Interviewer: A loop phenylalanine, surrounded by antibody side chains, marks this site on TsaE, the ATPase subunit of the tRNA threonylcarbamoyltransferase complex from Bacteroidota.

The target is: MNFRAPDLPAMEEVAKQLIDLLPDDGIIVVEGEMGAGKTTLITQLCAALGVEDKVSSPTFSLVNEYRTSDDDLIFHFDLYRLEDPEEALDFGIEEYFDQGARCFIEWADRLGSYLPETHYVISIEDQEGTRSITFTKNQ

The starting antibody Fv is: VH: QVQLQQPGTELVNPGASLKMSCKTSGYIISLFSQHWVKQTPGQGLEWIGAILNLVDYLSYSQKFKGKATLTTDTSSSTAYMQLSSLTSEDSAVYYCARLDIQAFPYWGQGTSVTVSS VL: QIVLTQSPSSLAVSVGEKVTLSCKSSQSLYSEGYDGNHLAWYQQKSGRSPKLLLHWASTRGSGVPDRFTGSGSGTDFTLTISSVKAEDLAVYYCQQMIDDVVTFGGGTKLEIK

This is the structural model for those sequences.
Amino acid sequence: MNFRAPDLPAMEEVAKQLIDLLPDDGIIVVEGEMGAGKTTLITQLCAALGVEDKVSSPTFSLVNEYRTSDDDLIFHFDLYRLEDPEEALDFGIEEYFDQGARCFIEWADRLGSYLPETHYVISIEDQEGTRSITFTKNQ
Amino acid sequence: QVQLQQPGTELVNPGASLKMSCKTSGYIISLFSQHWVKQTPGQGLEWIGAILNLVDYLSYSQKFKGKATLTTDTSSSTAYMQLSSLTSEDSAVYYCARLDIQAFPYWGQGTSVTVSS
Amino acid sequence: QIVLTQSPSSLAVSVGEKVTLSCKSSQSLYSEGYDGNHLAWYQQKSGRSPKLLLHWASTRGSGVPDRFTGSGSGTDFTLTISSVKAEDLAVYYCQQMIDDVVTFGGGTKLEIK
Repeated sequence: MNFRAPDLPAMEEVAKQLIDLLPDDGIIVVEGEMGAGKTTLITQLCAALGVEDKVSSPTFSLVNEYRTSDDDLIFHFDLYRLEDPEEALDFGIEEYFDQGARCFIEWADRLGSYLPETHYVISIEDQEGTRSITFTKNQ
Repeated sequence: QVQLQQPGTELVNPGASLKMSCKTSGYIISLFSQHWVKQTPGQGLEWIGAILNLVDYLSYSQKFKGKATLTTDTSSSTAYMQLSSLTSEDSAVYYCARLDIQAFPYWGQGTSVTVSS
Repeated sequence: QIVLTQSPSSLAVSVGEKVTLSCKSSQSLYSEGYDGNHLAWYQQKSGRSPKLLLHWASTRGSGVPDRFTGSGSGTDFTLTISSVKAEDLAVYYCQQMIDDVVTFGGGTKLEIK
């Protein structure tokens, strides 16, 4: 499925539609080039789920934890700094994937083959100020 | 539940070294940076340093370089800080804290260190 | 290194009064990439660990009452307590984290008359 967001109000509407397509838990890979709007989209997805915290890419950590208005957990990963995916697996990162929470993952390619095969992909591209957003399920 | 547990008190001799622990639960210690903070009466909070083990990252405040050494043991979910060459100026409460969202929402209860003369 | 200067160093107020605490940074804490200021506020009661009140200058942490609000940008930041309660007796600290280096302000001691 494809979406276009020329401004922030359009991004908010796309996020609401995406939440309706996503399950209550699982892995949501958000991919795009640096500056494409990955964190902005994650912010709008979290807002649609009732998160009141300021959503930002984790700084000086690999993950942030948010709570929805229904007291559900969301894990927001930024794996940009991850160099060795085997170390993340050895430390048990998959425990977060199995907790029954939504996991939004930026830079998920850093996990390589350790990324679970069942996940959703949201791709965002900046096309001269308009965001092109693509949603797919990876089987 | 995220919890950070520290021993309550340590009494040590001048010139000794002290390795104090911060036992964590409710999260994977290697995914969050572990921070240490010193508090002396009347001087407020002083950041000592941080460790993010999964990416081999260590950062120290300039004041504590050569004084503090930070490590983690992921198998026991425990962060450690070693203070060397203790003096009376090292008598303080030492906190461990977990970074999240550009801040410290989770703190240990603190270890009160007294360096007796 | 970034220096945070808090003022006043202490004050005493009555229950129900409005309190405004200042934190000034030697350098801008604004990040254009994140569109936010890297500043947090903490409350510390005697014998207790610090408690996060606000992060990103103005976002309340979990369970923090509405009477605590944060404002400011760049170098000048304010913590406001709209109607002080007896339980607000504490020292208040600001904290910054630019370039993965953390500093705290010197603190403001709030006393209740």

Designer: Every structure and binding effect here is computed, not measured. Binder residues carry HC or LC, for heavy or light chain, and unprefixed residues are the target's. Numbering is sequential along each chain. Each design builds on the incumbent, the best so far.

Interviewer: What happens with HC F32T and HC L54Y?

Designer: The design ranks lower than the start. HC F32 originally lies against V63 and E65, and HC L54 against a largely hydrophobic patch including L62, L82 and F91. The mutant cannot be placed reliably, so lost packing and crowding are only possible explanations.

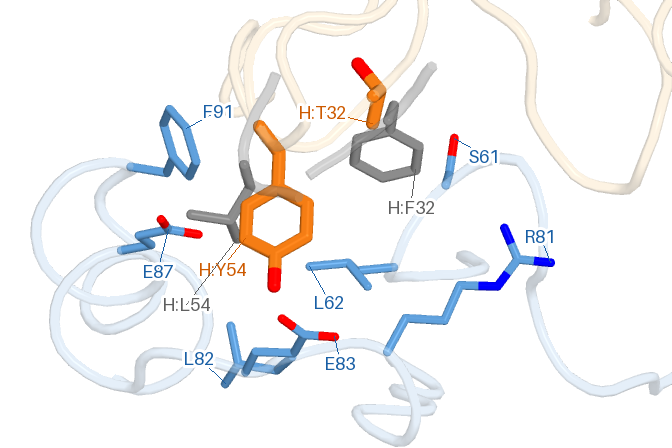
HC L54Y and HC F32T near L62, L82 and F91, with old side chains gray, new ones orange and target residues blue. The close-ups each come from a single predicted structure, whose polar contacts are dashed; some don't hold up in repeat predictions, and the text doesn't count them.

Interviewer: And HC S33G with HC I101G?

Designer: That pair is predicted to impair binding. HC S33 hydrogen-bonds with the F60 backbone and S61, while HC I101 meets N64 and Y66. No dependable pose emerges with the glycines, which may leave both loops too flexible.

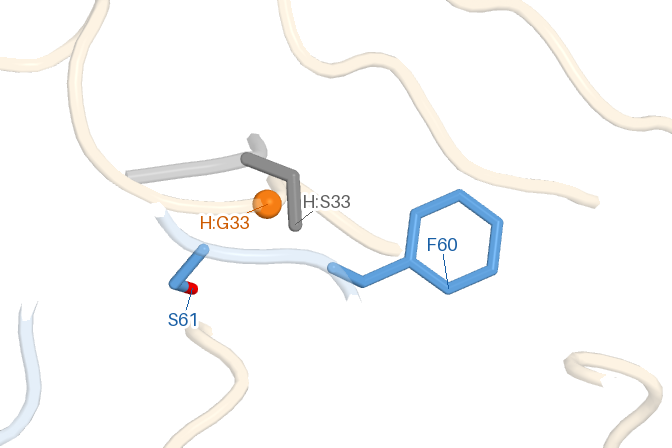
HC S33G beside F60 and S61.

Interviewer: What about HC N53S alone?

Designer: It ranks better and becomes the incumbent. The asparagine only grazes F91, the serine has no persistent contact, and HC L31 loses its packing on I93. The contacts don't explain the gain.

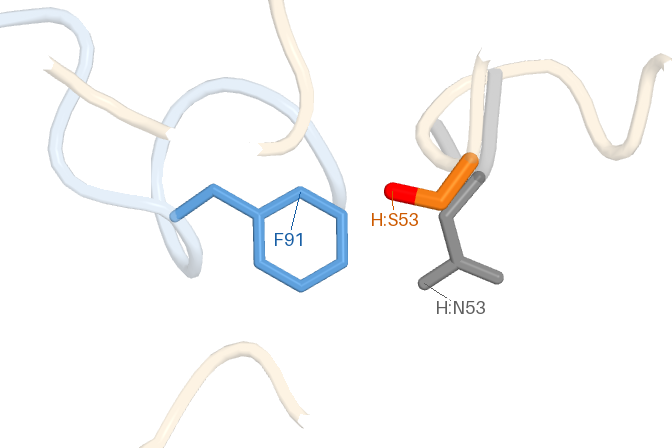
HC N53S near F91.

Interviewer: How do HC L54A and LC Y34D fare?

Designer: The modelled interface improves greatly, and both carry forward. Alanine only brushes the patch that leucine occupied, while neighbouring HC V55 gains contact with L62. LC Y34 gives up a backbone hydrogen bond to K54 and packing on S56 and T59, leaving an aspartate that skims K54 and S56. Less bulk may let the loops settle, but neither mutation can take sole credit.

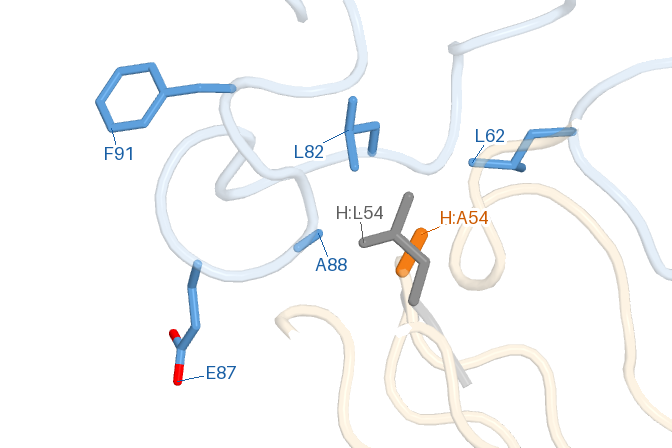
HC L54A among L62, L82, A88 and F91.

Interviewer: What does LC T59N do?

Designer: It ranks worse than the incumbent. This CDR-L2 threonine lightly touches D53, and asparagine extends that faint contact to E52 and K54. LC H55 loses its hydrogen bond to D53, which may outweigh gains elsewhere, including a salt bridge from LC D100 to R81.

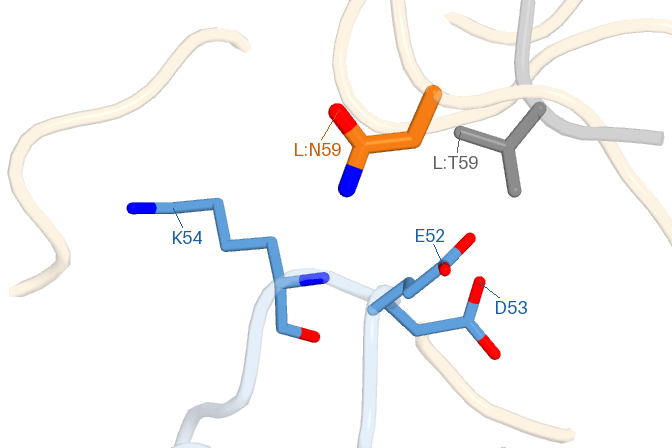
LC T59N beside E52, D53 and K54.

Interviewer: Suppose the mutations are HC I28V and HC F32V?

Designer: The ranking is essentially unchanged, so the incumbent stays. In CDR-H1, HC V28 keeps G92 and Y96, loses I93 and adds a backbone hydrogen bond to Y96. HC V32 hardly reaches S61 and V63, whereas phenylalanine rests on V63 and E65. Gains and losses may cancel.

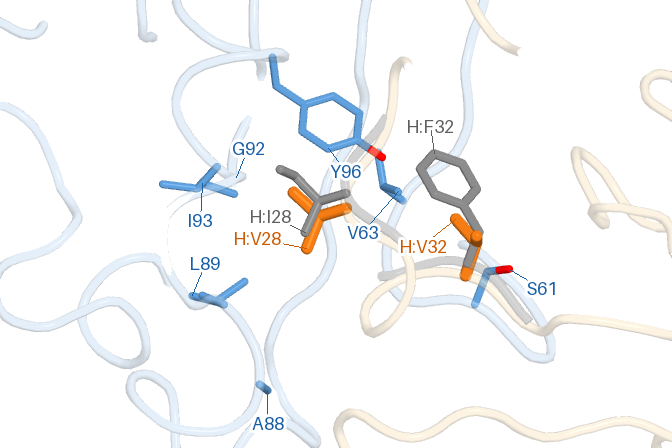
HC I28V and HC F32V with S61, V63, I93 and Y96.

Interviewer: And HC I28V paired with HC I101Q?

Designer: This design ranks lower. The valine trades G92 and I93 for F91 and again bonds to Y96. In CDR-H3, glutamine still lies against N64 and Y66, but a hydrogen bond to the E65 backbone replaces the one to N64. These exchanges don't reveal which mutation is costly.

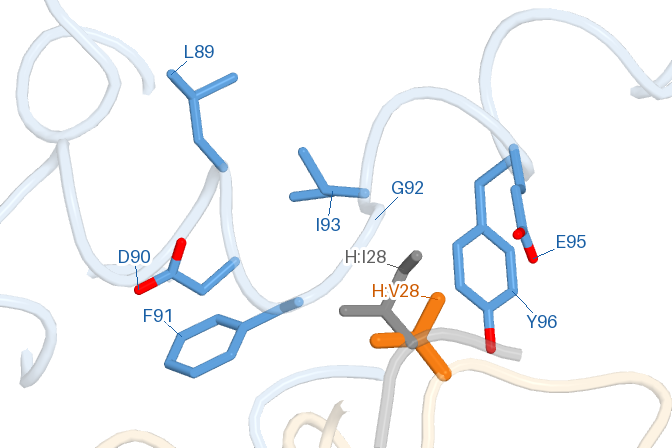
HC I28V near F91, G92, I93 and Y96.

Interviewer: What comes of HC S33D with the reversion LC D34Y?

Designer: The modelled interface deteriorates sharply, leaving no trustworthy pose. Aspartate puts a charge where serine bonds to the F60 backbone, probably a poor fit. However, the tyrosine also reverses part of an earlier favourable pair, near K54 and S56, so either could contribute.

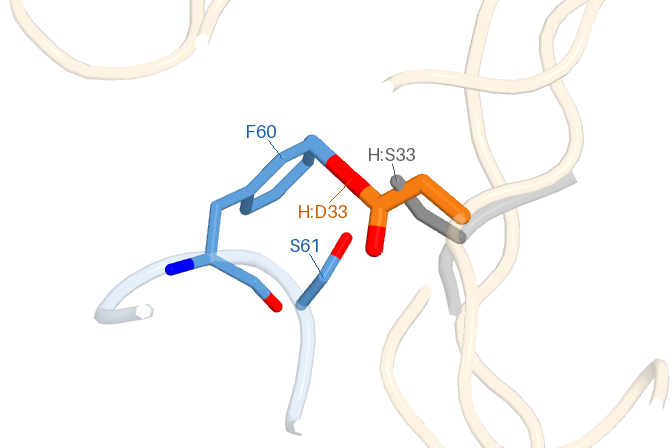
HC S33D next to F60 and S61.

Interviewer: How about HC A54R?

Designer: It is predicted to impair binding severely. Alanine sits lightly by L62, L82 and A88, and with arginine the complex has no reliable arrangement. A long, charged side chain probably fits badly against that nonpolar patch.

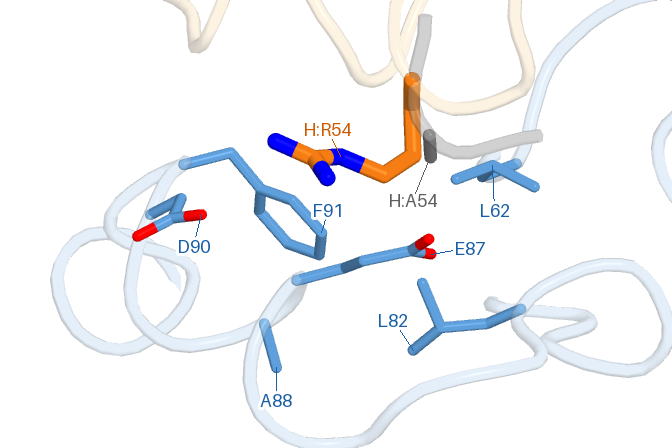
HC A54R with L62, L82, E87 and A88.

Interviewer: What of HC I28F plus HC L31M?

Designer: Together they rank far worse. Phenylalanine keeps Y96 but leaves G92 and I93 for E95. Methionine preserves leucine's backbone pairing with L62, loses L89 and reaches F77, I93 and Y96. Meanwhile, HC D100 loses its hydrogen bond to the E65 backbone. The longer side chains may shift how the heavy chain sits.

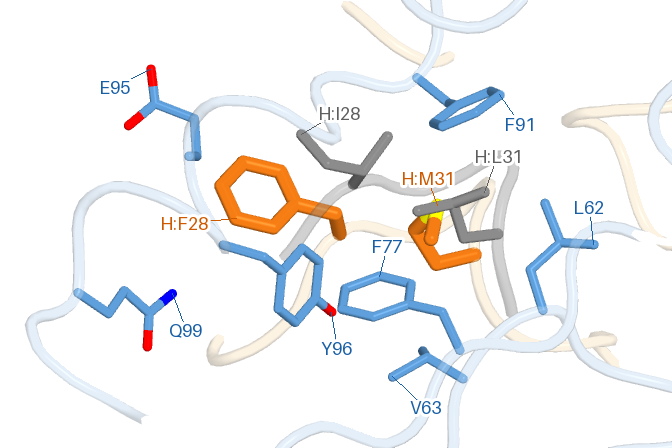
HC L31M and HC I28F among L62, F77, E95 and Y96.

Interviewer: And HC Y27F with LC H55Y?

Designer: The modelled interface deteriorates. Either ring at HC 27 merely brushes Y96. At framework position LC 55, tyrosine keeps histidine's hydrogen bond to D53 but not its packing. HC I101 also stops packing against N64 and Y66, so a looser fit may be responsible.

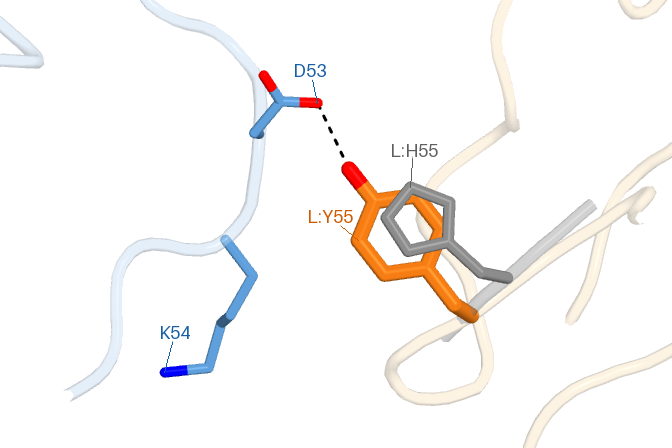
LC H55Y beside D53 and K54.

Interviewer: Where does HC I101R land?

Designer: About level with the incumbent, so it isn't kept. Arginine retains isoleucine's contacts with N64 and Y66, adding a salt bridge to D53 and a hydrogen bond to the E65 backbone. The cost of ordering and desolvating it may offset those additions.

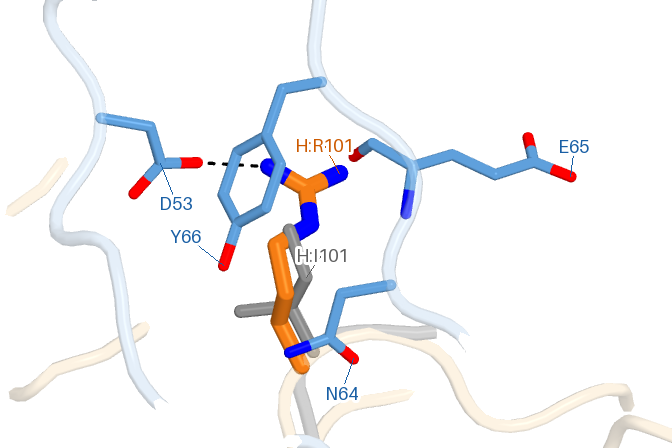
HC I101R with D53, N64, E65 and Y66.

Interviewer: What about HC I28T?

Designer: It ranks lower. Threonine stays against Y96 and gains a backbone hydrogen bond there, but loses G92 and I93. This helical surface seems to suit a nonpolar side chain better.

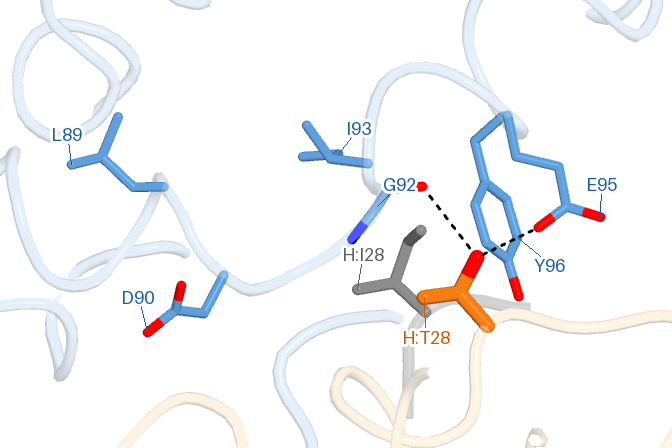
HC I28T near G92, I93 and Y96.

Interviewer: How do HC Y106F and LC D34N compare with the incumbent?

Designer: They are predicted to impair binding. HC 106 loses its faint contact with E65, while LC N34 gains a backbone hydrogen bond to K54. Removing a negative charge near that lysine might matter, as might losing the tyrosine hydroxyl.

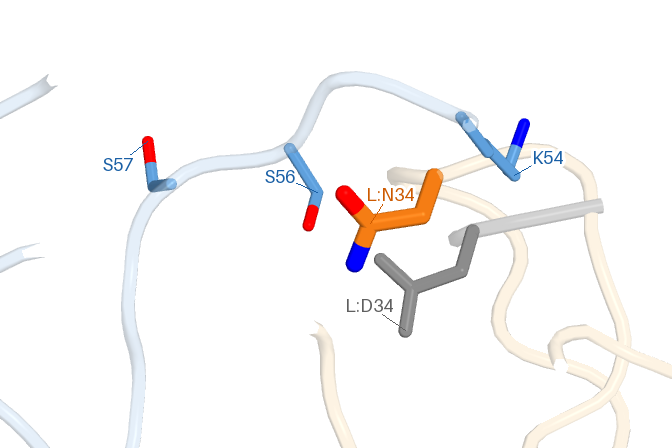
LC D34N beside K54, S56 and S57.

Interviewer: What happens with HC D100N and LC D100F?

Designer: The design ranks far higher and becomes the incumbent. HC D100 bonds to the E65 backbone but sits near that glutamate's negative charge. Asparagine keeps the bond and packs against E65, plausibly relieving repulsion. In CDR-L3, phenylalanine replaces aspartate against F60, offering an aromatic partner, although HC S33, HC H35 and HC A50 stop packing on that ring. The mutations' contributions can't be separated.

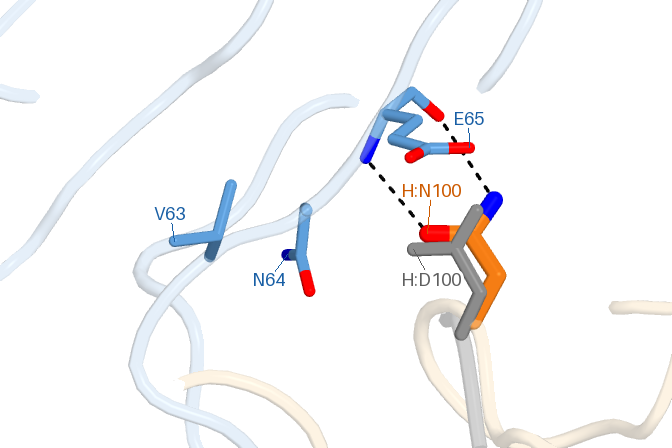
HC D100N alongside V63, N64 and E65.

Interviewer: And HC A54I?

Designer: It ranks worse. Isoleucine turns alanine's glancing contacts into packing on L62, L82, E87 and F91. Yet HC S30 loses its hydrogen bond to the A88 backbone, HC I28 loses I93, and HC L31 loses L89. Bulk here may displace CDR-H1, consistent with the leucine, tyrosine and arginine results.

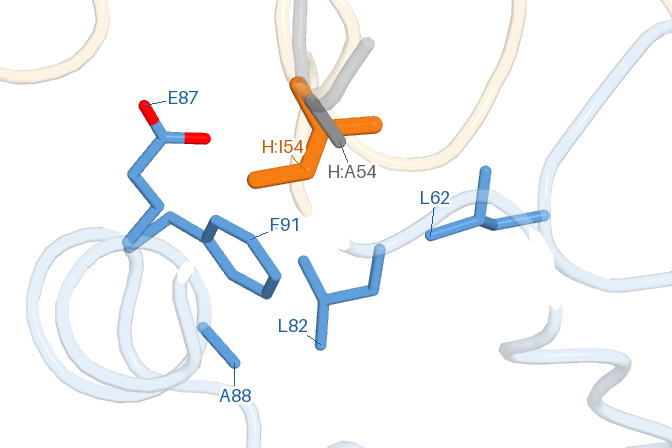
HC A54I among L62, L82, E87 and F91.

Interviewer: Which design is best overall?

Designer: The one carrying HC N53S, HC L54A, HC D100N, LC Y34D and LC D100F. It ranks far better than the start, with a confidently predicted interface.

Its sequence is: VH: QVQLQQPGTELVNPGASLKMSCKTSGYIISLFSQHWVKQTPGQGLEWIGAILSAVDYLSYSQKFKGKATLTTDTSSSTAYMQLSSLTSEDSAVYYCARLNIQAFPYWGQGTSVTVSS VL: QIVLTQSPSSLAVSVGEKVTLSCKSSQSLYSEGDDGNHLAWYQQKSGRSPKLLLHWASTRGSGVPDRFTGSGSGTDFTLTISSVKAEDLAVYYCQQMIDFVVTFGGGTKLEIK

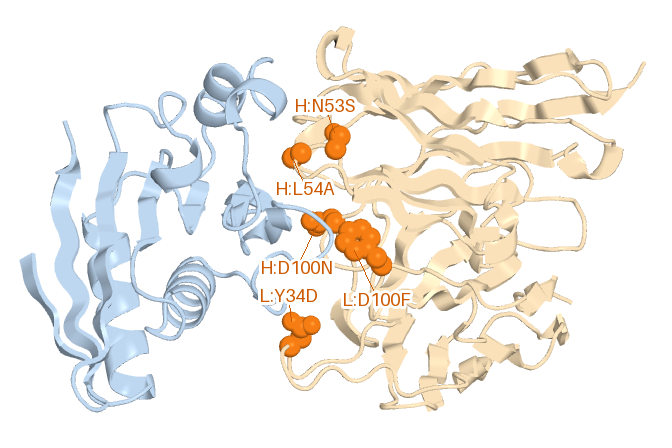
The final complex, with the target pale blue, the binder pale orange and side chains that differ from the start as orange spheres.

Interviewer: So what does this target want from a binder?

Designer: The predictions favor hydrogen bonds along the backbone from F60 to E65, supplied by HC S33, HC L31 and a neutral HC N100, with HC R98 pairing with the charge of E65. They favor nonpolar neighbours for F60, namely HC L99, LC M97 and LC F100, and an aliphatic HC 28 against Y96. HC F32 covers V63, isoleucine or arginine at HC 101 meets Y66, and LC H55 and LC T59 hold D53. Serine is preferred at HC 53, a small residue at HC 54 and, less certainly, aspartate at LC 34.

Avoid bulk at HC 54 and threonine at HC 28. Paired mutations also caution against replacing HC S33, enlarging HC 28 and HC 31 together, or leaving an acid beside E65.